# A helical minibinder against a Pedobacter tail-completion protein

The target was the tail-completion protein from Pedobacter.

Target sequence: MGTTTALSAQESIFNRLIAADVINTSSLTGGIFKNRRPKDSLKEDIVVRVFIMNAEQVQEGVINVNIHVPNLNLTNDSTQPDEDRLIRITDIVVSALKDYRGYDYWFTIKVPGMPYPDDNNWFSNIQVEFTTLLK

Starting binder sequence: SKEEYERQVRKIEALLLEYQMEMNIYAKYGDEESHKKIRQLNRELDEAYEELEKAEEEYAKEQQ

The predicted pose of the binder on its target:
Amino acid sequence: MGTTTALSAQESIFNRLIAADVINTSSLTGGIFKNRRPKDSLKEDIVVRVFIMNAEQVQEGVINVNIHVPNLNLTNDSTQPDEDRLIRITDIVVSALKDYRGYDYWFTIKVPGMPYPDDNNWFSNIQVEFTTLLK
Amino acid sequence: SKEEYERQVRKIEALLLEYQMEMNIYAKYGDEESHKKIRQLNRELDEAYEELEKAEEEYAKEQQ
């Protein structure tokens, strides 16, 4: 399961995305999931996944937030990214997470969205640093 | 068992490190090799997380 900080960081980002109502604000066709999205999903899904924890437990962890968007269905080409959807959803997620501060923790956006191809979709990778003063 | 759970955690940590490395390579070069590795690692991570969930359930049963 990783460290307690990794689980707390993942949960905090997941809860923030829910509280910010990202699904409705972006008109997301799928959902927000921890670790993995439904197998063979043809929907727009957001996946919150721990990247790796630094050795110093009390200070930081990095979380990947991956926004999956199905490829465009063009005539004779199903490999192209839906850039408009990727950009729009990424902007909404970044806005929900940017400079957010909880009681004793905060988020810092390290990578504000970088597109990567996958099989039937592209995903935008947002890397979020979780920082806590305690625990 | 606790040992099996911990083994799955270490497997996932190794996959995540490799995944980040391939994403960095792809971001810089846009090459087909790193693209293939990212796709493969996505599937391996999905499978590894499924196995972790099973290991968590089995470990929890041992604690009752």
């Amino acid at each position: 399961m990783g460290t307690t900080t990794a689980l707390s960081a993942q949960e905090s980002i997941f809860n923030r995305l829910i509280a910010a109502d990202v699904i409705n604000t972006s008109s997301l066709t799928g959902g927000i999931f921890k670790n993995r999205r439904p197998k063979d999903s043809l929907k727009e899904d957001i996946v919150v996944r721990v990247f790796i924890m630094n050795a110093e437990q009390v200070q930081e962890g990095v979380i990947n937030v991956n926004i999956h968007v199905p490829n465009l269905n063009l005539t004779n080409d199903s490999t192209q990214p839906d850039e408009d959807r990727l950009i729009r959803i990424t902007d909404i997620v970044v806005s929900a997470l940017k400079d957010y501060r909880g009681y004793d923790y905060w988020f810092t956006i390290k990578v504000p969205g970088m597109p990567y191809p996958d099989d039937n979709n592209w995903f935008s990778n947002i890397q979020v640093e979780f920082t806590t003063l305690l625990k | 068992s606790k040992e099996e759970y911990e083994r799955q955690v270490r497997k996932i940590e190794a996959l995540l490190l490799e995944y980040q490395m391939e994403m960095n390579i792809y971001a810089k070069y846009g090459d087909e090799e790193s693209h293939k590795k990212i796709r493969q690692l996505n599937r391996e991570l999905d499978e590894a997380y499924e196995e972790l969930e099973k290991a968590e359930e089995e470990y929890a049963k041992e604690q009752q």

All the structures and binding outcomes described here were computed, and none was measured.

## The binder helices along the target strands

The first step applied A27→G + N42→L + E56→R to the starting design, the initial template, and predicted affinity dropped sharply. Binder N42 had hydrogen-bonded to target D118, A27 had grazed target M114 and Y116, and E56 had no steady partner. The variant could not be placed reliably. Leucine cannot make that hydrogen bond and glycine tends to loosen a helix, so either may have contributed.

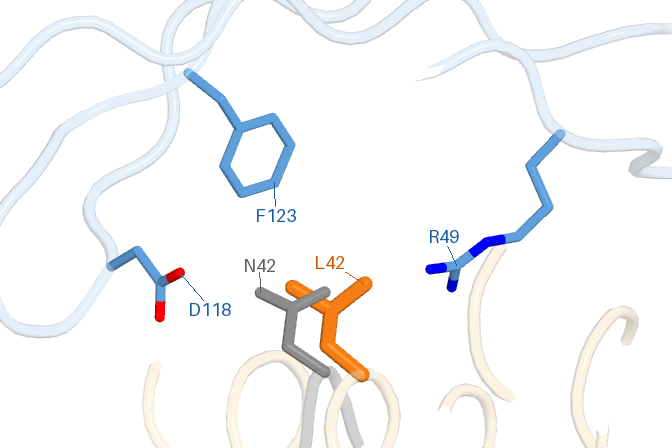
Binder N42→L near target R49, D118 and F123, with the old side chain gray, the new one orange and target residues blue. The close-ups each come from a single predicted structure, whose polar contacts are dashed; the text goes by what most predictions agree on, which may be fewer bonds.

Y5→E + Q20→M + Y49→N produced much weaker modelled binding. In the template, Q20 lay against target F51 and hydrogen-bonded to Q127, while binder Y49 rested on target N35 and R49. No dependable complex emerged, so I could only suspect the loss of the amide, the ring or both.

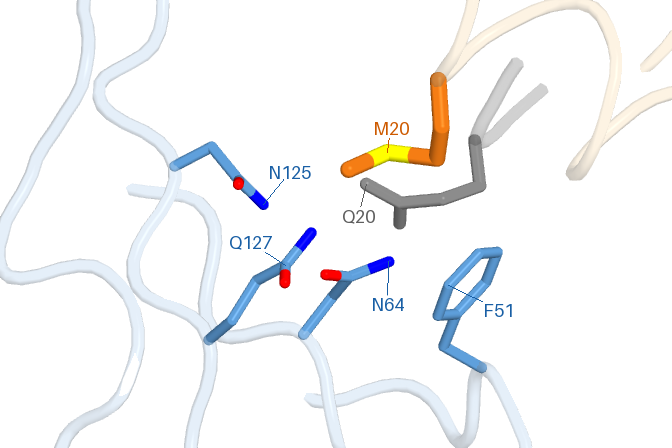
Binder Q20→M among target F51, N64, N125 and Q127.

With M23→L + Y49→P + E50→K, computed affinity fell steeply. Binder M23 had nestled among target Y116, F123 and N125, with a backbone hydrogen bond to Y116, and binder E50 had leaned on target R36. The new contacts were uncertain, but proline within helix 2 was an obvious suspect, since it interrupts helical hydrogen bonding.

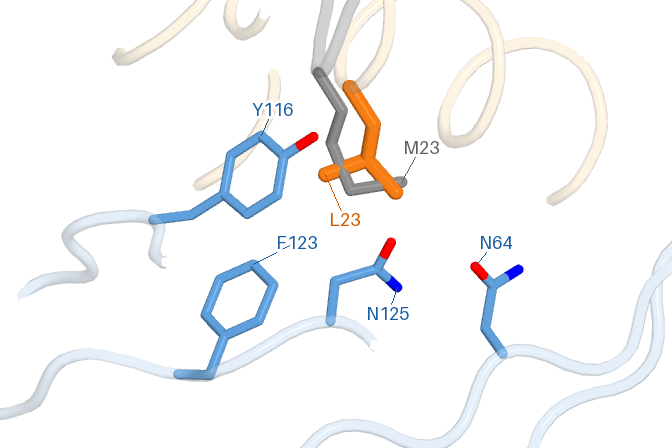
Binder M23→L beside target Y116, F123 and N125.

The binder was next changed by L16→F + L17→F + I38→V, and a large predicted impairment followed. Binder L16 had touched target R49 and F51, and binder I38 had touched Y116 and F123. Two added rings may have crowded helix 1 while valine shortened the reach from helix 2, though there was no trustworthy pose to check.

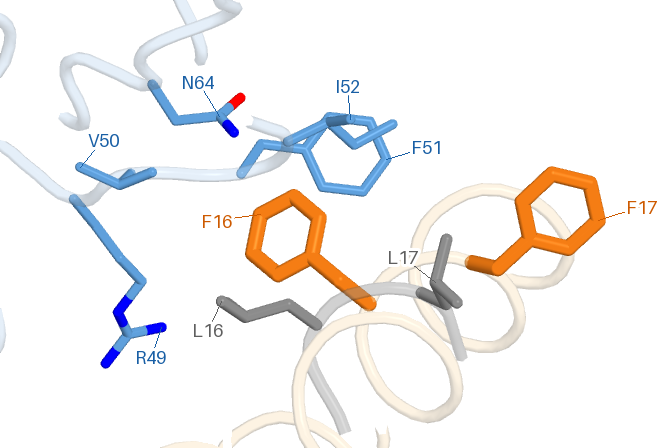
Binder L16→F + L17→F along target R49, V50, F51 and I52.

## Around target Y116 and P117

Y26→M + R43→K + D46→S greatly hindered modelled binding. Binder Y26 had covered target Y116 and P117, R43 had formed salt bridges with target D118 and D119, and D46 had paired with target R49. The variant found no convincing position. Altering both sets of salt bridges may have been costly, but that could not be separated from losing the ring.

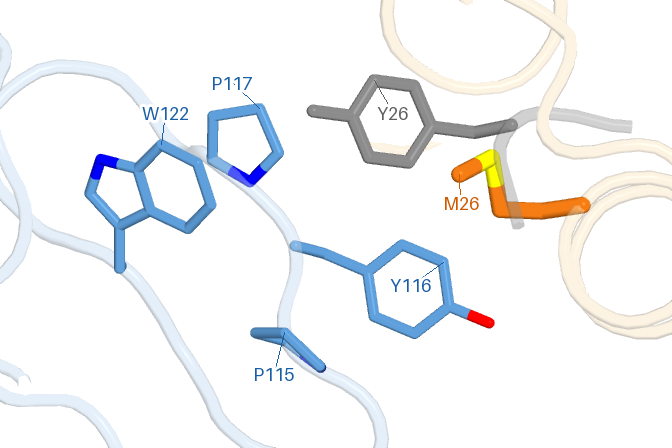
Binder Y26→M next to target Y116, P117 and W122.

The Y5→F + M23→Q + E56→K change strongly decreased predicted affinity and left the binding geometry unresolved. Of the original binder residues, only M23 had made steady target contacts. A polar amide plausibly suited the space between target Y116 and F123 less well than methionine, although this step did not isolate it.

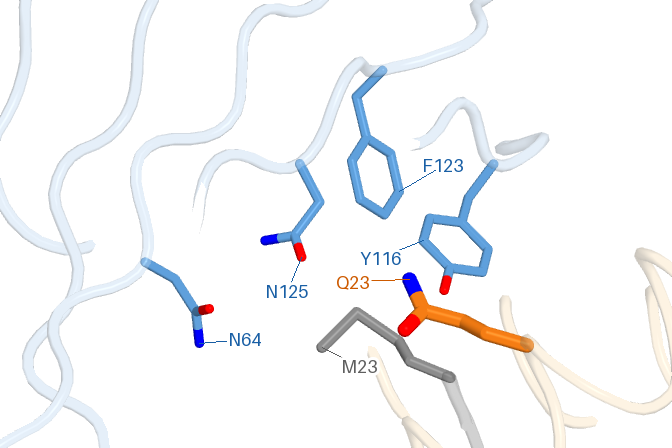
Binder M23→Q with target Y116, F123 and N125.

Predicted affinity for the Y26→V + E53→I + E56→M variant went far down. Isoleucine removed the charge that binder E53 had used to pair with target R36, and valine offered less surface to target Y116 and P117. Without a credible complex, I could not apportion the damage.

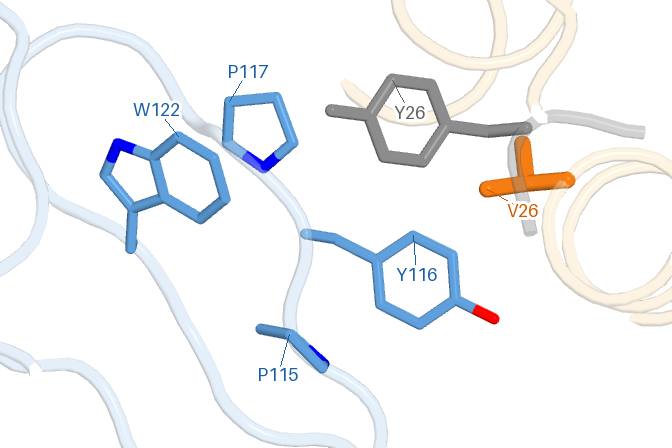
Binder Y26→V near target Y116, P117 and W122.

## The target loop at N35 and R36

R43→N + Y49→R + E56→D gave far weaker computed binding and no reliable placement. Asparagine could not keep the salt bridges to target D118 and D119. The arginine at binder position 49 also brought positive charge to a site near the target's own R36 and R49, where repulsion seemed likely.

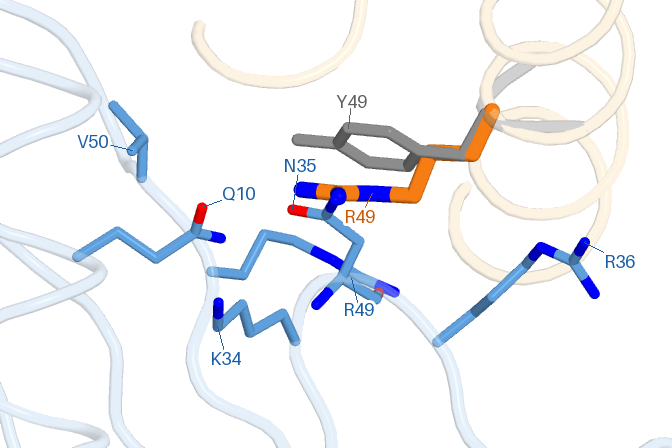
Binder Y49→R, overlaid on the template's pose, near target N35, R36 and R49.

With Y26→F + Y49→F + A55→L, expected affinity fell. Binder F26 kept target Y116 but lost P117, F49 kept target N35 while trading R49 for R36, and L55 made no steady contact. Elsewhere, binder N42 gained a hydrogen bond to target R49, and binder R39 stopped packing against D118. The rings seemed to have settled differently, but no single replacement could be blamed.

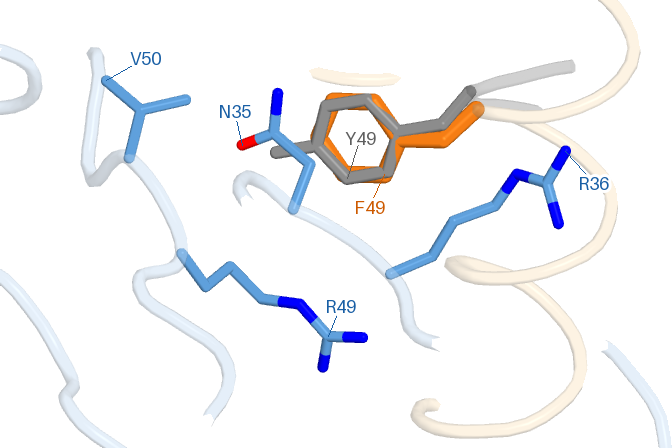
Binder Y49→F beside target N35, R36 and R49.

L17→K + R39→K + Y49→H came next, and modelled binding was severely impaired. Binder K39 preserved the arginine's contacts with target D118 and D119, K17 brushed target F51, and H49 retained target N35 but lost R49. Binder N42 again gained a hydrogen bond to target R49. The smaller ring or the added lysine may have mattered, but these modest shifts did not explain so large a drop.

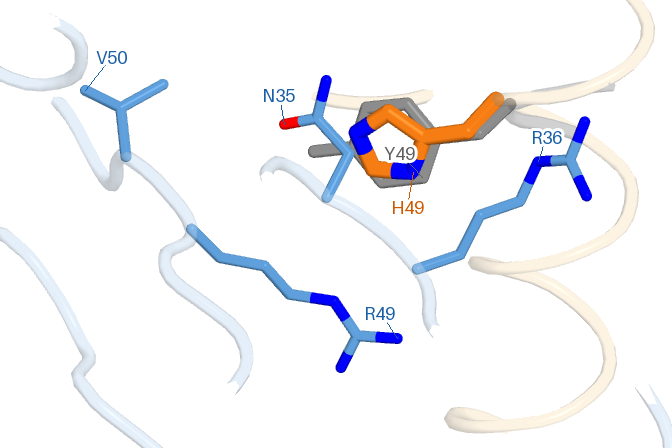
Binder Y49→H with target N35, R36 and R49.

## Between target F51 and F123

Y19→I + Q20→E + E56→K badly hindered predicted binding. Binder E20 still met target F51 and Q127, whereas I19 gave up the tyrosine's glancing contacts with target R49, N66 and F123. Binder R39 gained packing against target D119, but M23 lost its backbone hydrogen bond and E53 its salt bridge to target R36. The cost may thus have been spread across the interface.

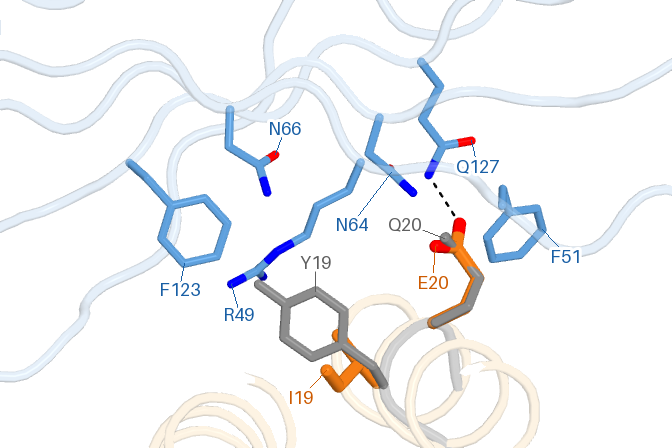
Binder Y19→I + Q20→E near target F51, N66, F123 and Q127.

M23→F + R43→Q + E53→A decreased computed affinity by a wide margin, and no pose was well supported. The replacements removed the binder charges facing target D118, D119 and R36, and put a rigid ring where flexible methionine had fitted between aromatics. Any of these could have hurt.

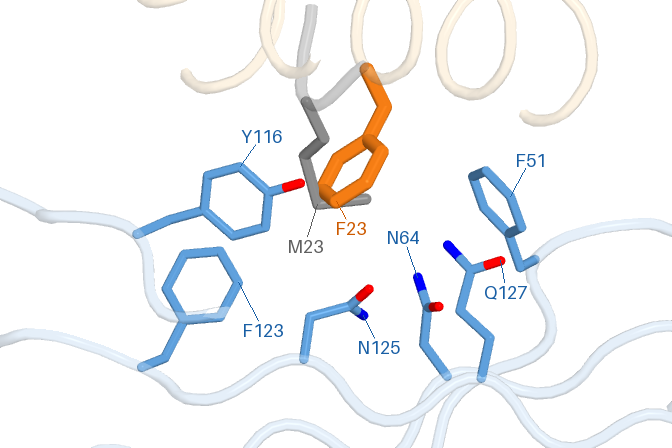
Binder M23→F among target F51, Y116, F123 and N125.

Predicted affinity for Q20→E + I38→K + Y49→F went down heavily. Binder E20 and F49 had each appeared in poorer variants that still had a defined pose, whereas this one had none. That cast suspicion on lysine, charged where isoleucine had met target Y116 and F123, though the combination itself might have been responsible.

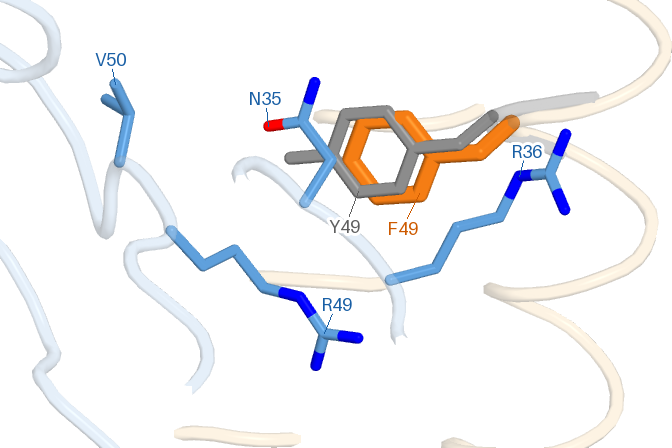
Binder Y49→F, superimposed on the template's pose, with target N35, R36 and R49.

## The target arginines and the aromatic patch

Y5→V + E50→K + E56→K produced weaker modelled binding. Binder K50 lay against target R36 as the glutamate had, and positions 5 and 56 still lacked steady partners. The contacts offered no explanation, although swapping negative for positive charge beside an arginine could have been unfavorable.

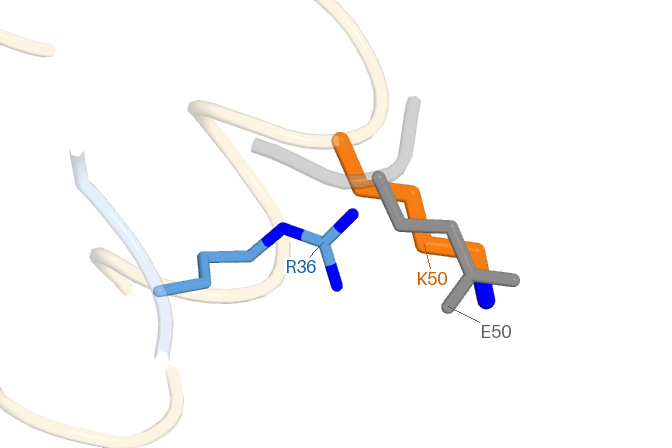
Binder E50→K beside target R36.

With Y5→K + D46→R + E56→Q, computed affinity plunged. Binder D46 had formed a salt bridge with target R49, so the reversal presumably turned attraction into repulsion. The variant's placement was too uncertain to confirm this, and the starting design remained the template.

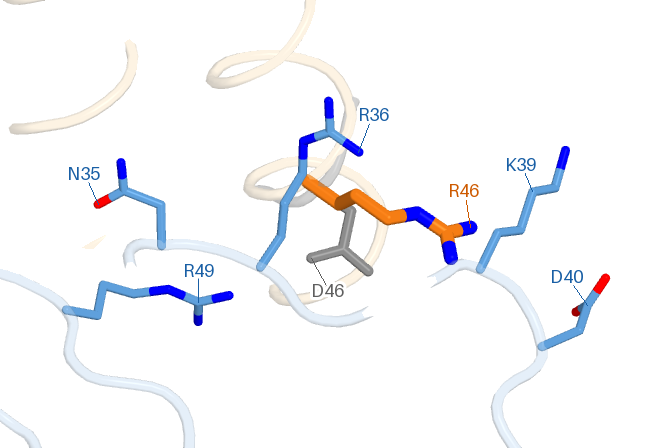
Binder D46→R, laid onto the template's pose, near target N35, R36 and R49.

The binder was then changed by Y5→D + Y26→V + E56→Y, and predicted binding was enhanced. Binder V26 held target Y116 but not P117, while D5 and Y56 made no steady contact. Binder L17 now reached target F51, and Y19 and N42 gained hydrogen bonds to target N66 and R49, respectively. In exchange, binder L16 lost target R49, I38 lost target F123, and M23 lost its backbone hydrogen bond.

A small resettling of the helices may have explained the gain, but no one replacement earned the credit. Valine at 26 was evidently tolerable, which suggested that its earlier failure involved the accompanying E53→I or E56→M. All three replacements were carried forward in the new template.

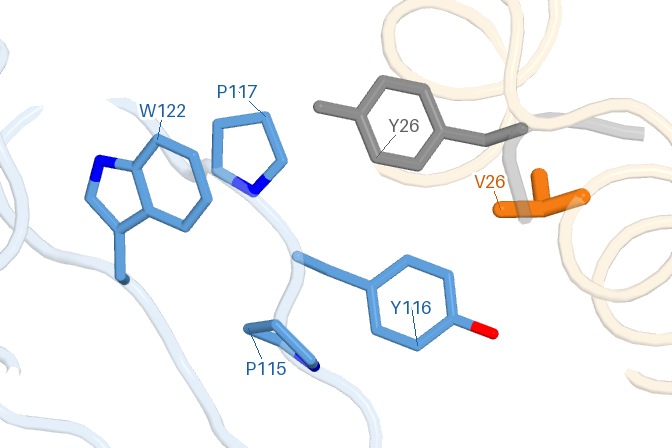
Binder Y26→V with target P115, Y116, P117 and W122.

On that template, V9→A + L45→F + Y56→F strongly hindered modelled binding, and the variant was dropped. Of these binder residues, only L45 had steadily touched the target, at R49. Phenylalanine may have been too bulky there, but no reliable structure was available to show it.

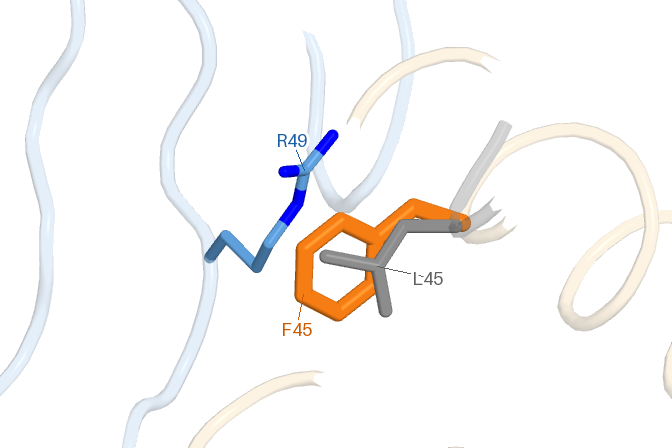
Binder L45→F next to target R49.

The L16→E + V26→F + H35→A change increased predicted affinity. Binder E16 kept the leucine's contact with target F51 and added a salt bridge to R49. Binder F26 spread across target Y116, P117 and W122, where valine had reached only Y116, and A35 merely skimmed the P117 that histidine had rested on. Binder Y19 and I38 gained packing against target F123, although I38 left Y116. Binder N42 switched its hydrogen bond from target R49 to D118, and Q20 lost one to target N64.

Both the new charge pair and the broader aromatic contact were plausible contributors. F26 had reached only target Y116 in an earlier, weaker variant that retained H35, so alanine may have made room for it, though this was not tested alone. This variant became the template.

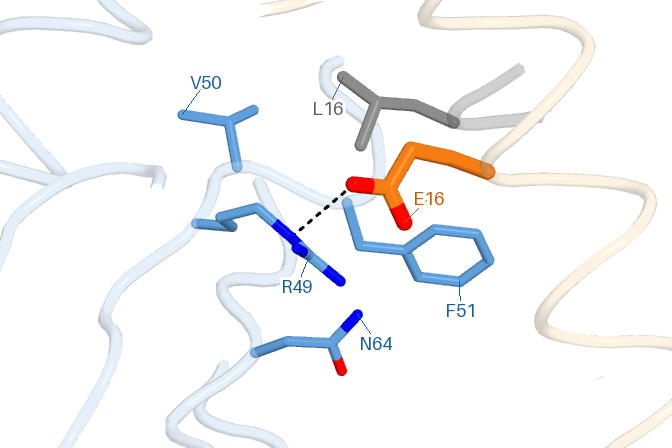
Binder L16→E beside target R49, V50, F51 and N64.

Predicted affinity for N42→Q + L45→G + E53→R went down sharply, with no dependable pose, and the template was kept. Glutamine lengthened the side chain that had bonded to target D118, glycine removed the packing against target R49, and arginine reversed the charge facing target R36. Each was a reasonable suspect.

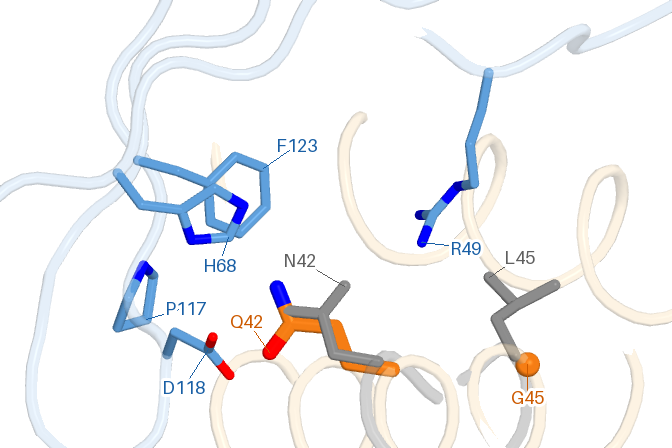
Binder N42→Q + L45→G, overlaid on the template's pose, near target R49, D118 and F123.

## The interface as a whole

The best design carried Y5→D + L16→E + Y26→F + H35→A + E56→Y relative to the start. It was predicted to bind far better, through a confidently modelled interface.

Final binder sequence: SKEEDERQVRKIEALELEYQMEMNIFAKYGDEESAKKIRQLNRELDEAYEELEKAYEEYAKEQQ

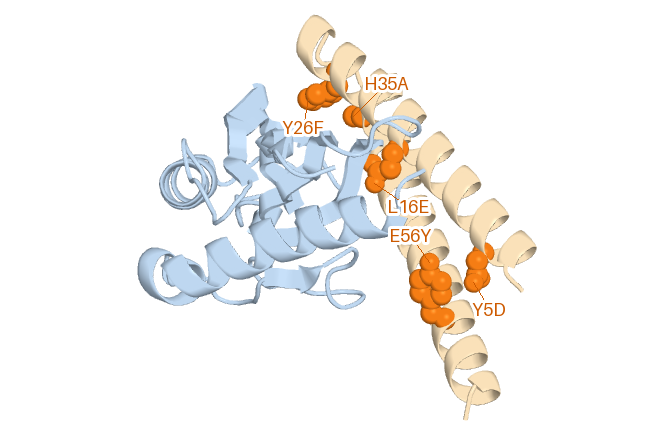
The whole final complex, with the target pale blue, the binder pale orange and side chains that differ from the start as orange spheres.

The predictions favored nonpolar side chains over the target's aromatic patch: binder M23 against Y116, F123 and N125, F26 across Y116, P117 and W122, A27 on Y116, and Y19 and I38 on F123. Around target F51, they favored nonpolar L17, the Q20 amide bonding to target Q127, and acidic E16 pairing with target R49.

Along helix 2, the favored pattern was largely one of complementary charge. Binder R39, N42 and R43 offered basic or hydrogen-bonding groups to the target's D118 and D119 loop, while acidic D46, E50 and E53 gathered around target R36. Binder L45 and Y49 packed against target R49, with the tyrosine also covering N35 and R36.

The predictions disfavored variants that put positive charge near the target arginines, replaced binder M23 or Y49, charged position 38, or introduced glycine or proline into the helices. Because every step combined replacements, these preferences were better supported as a pattern than at any single position.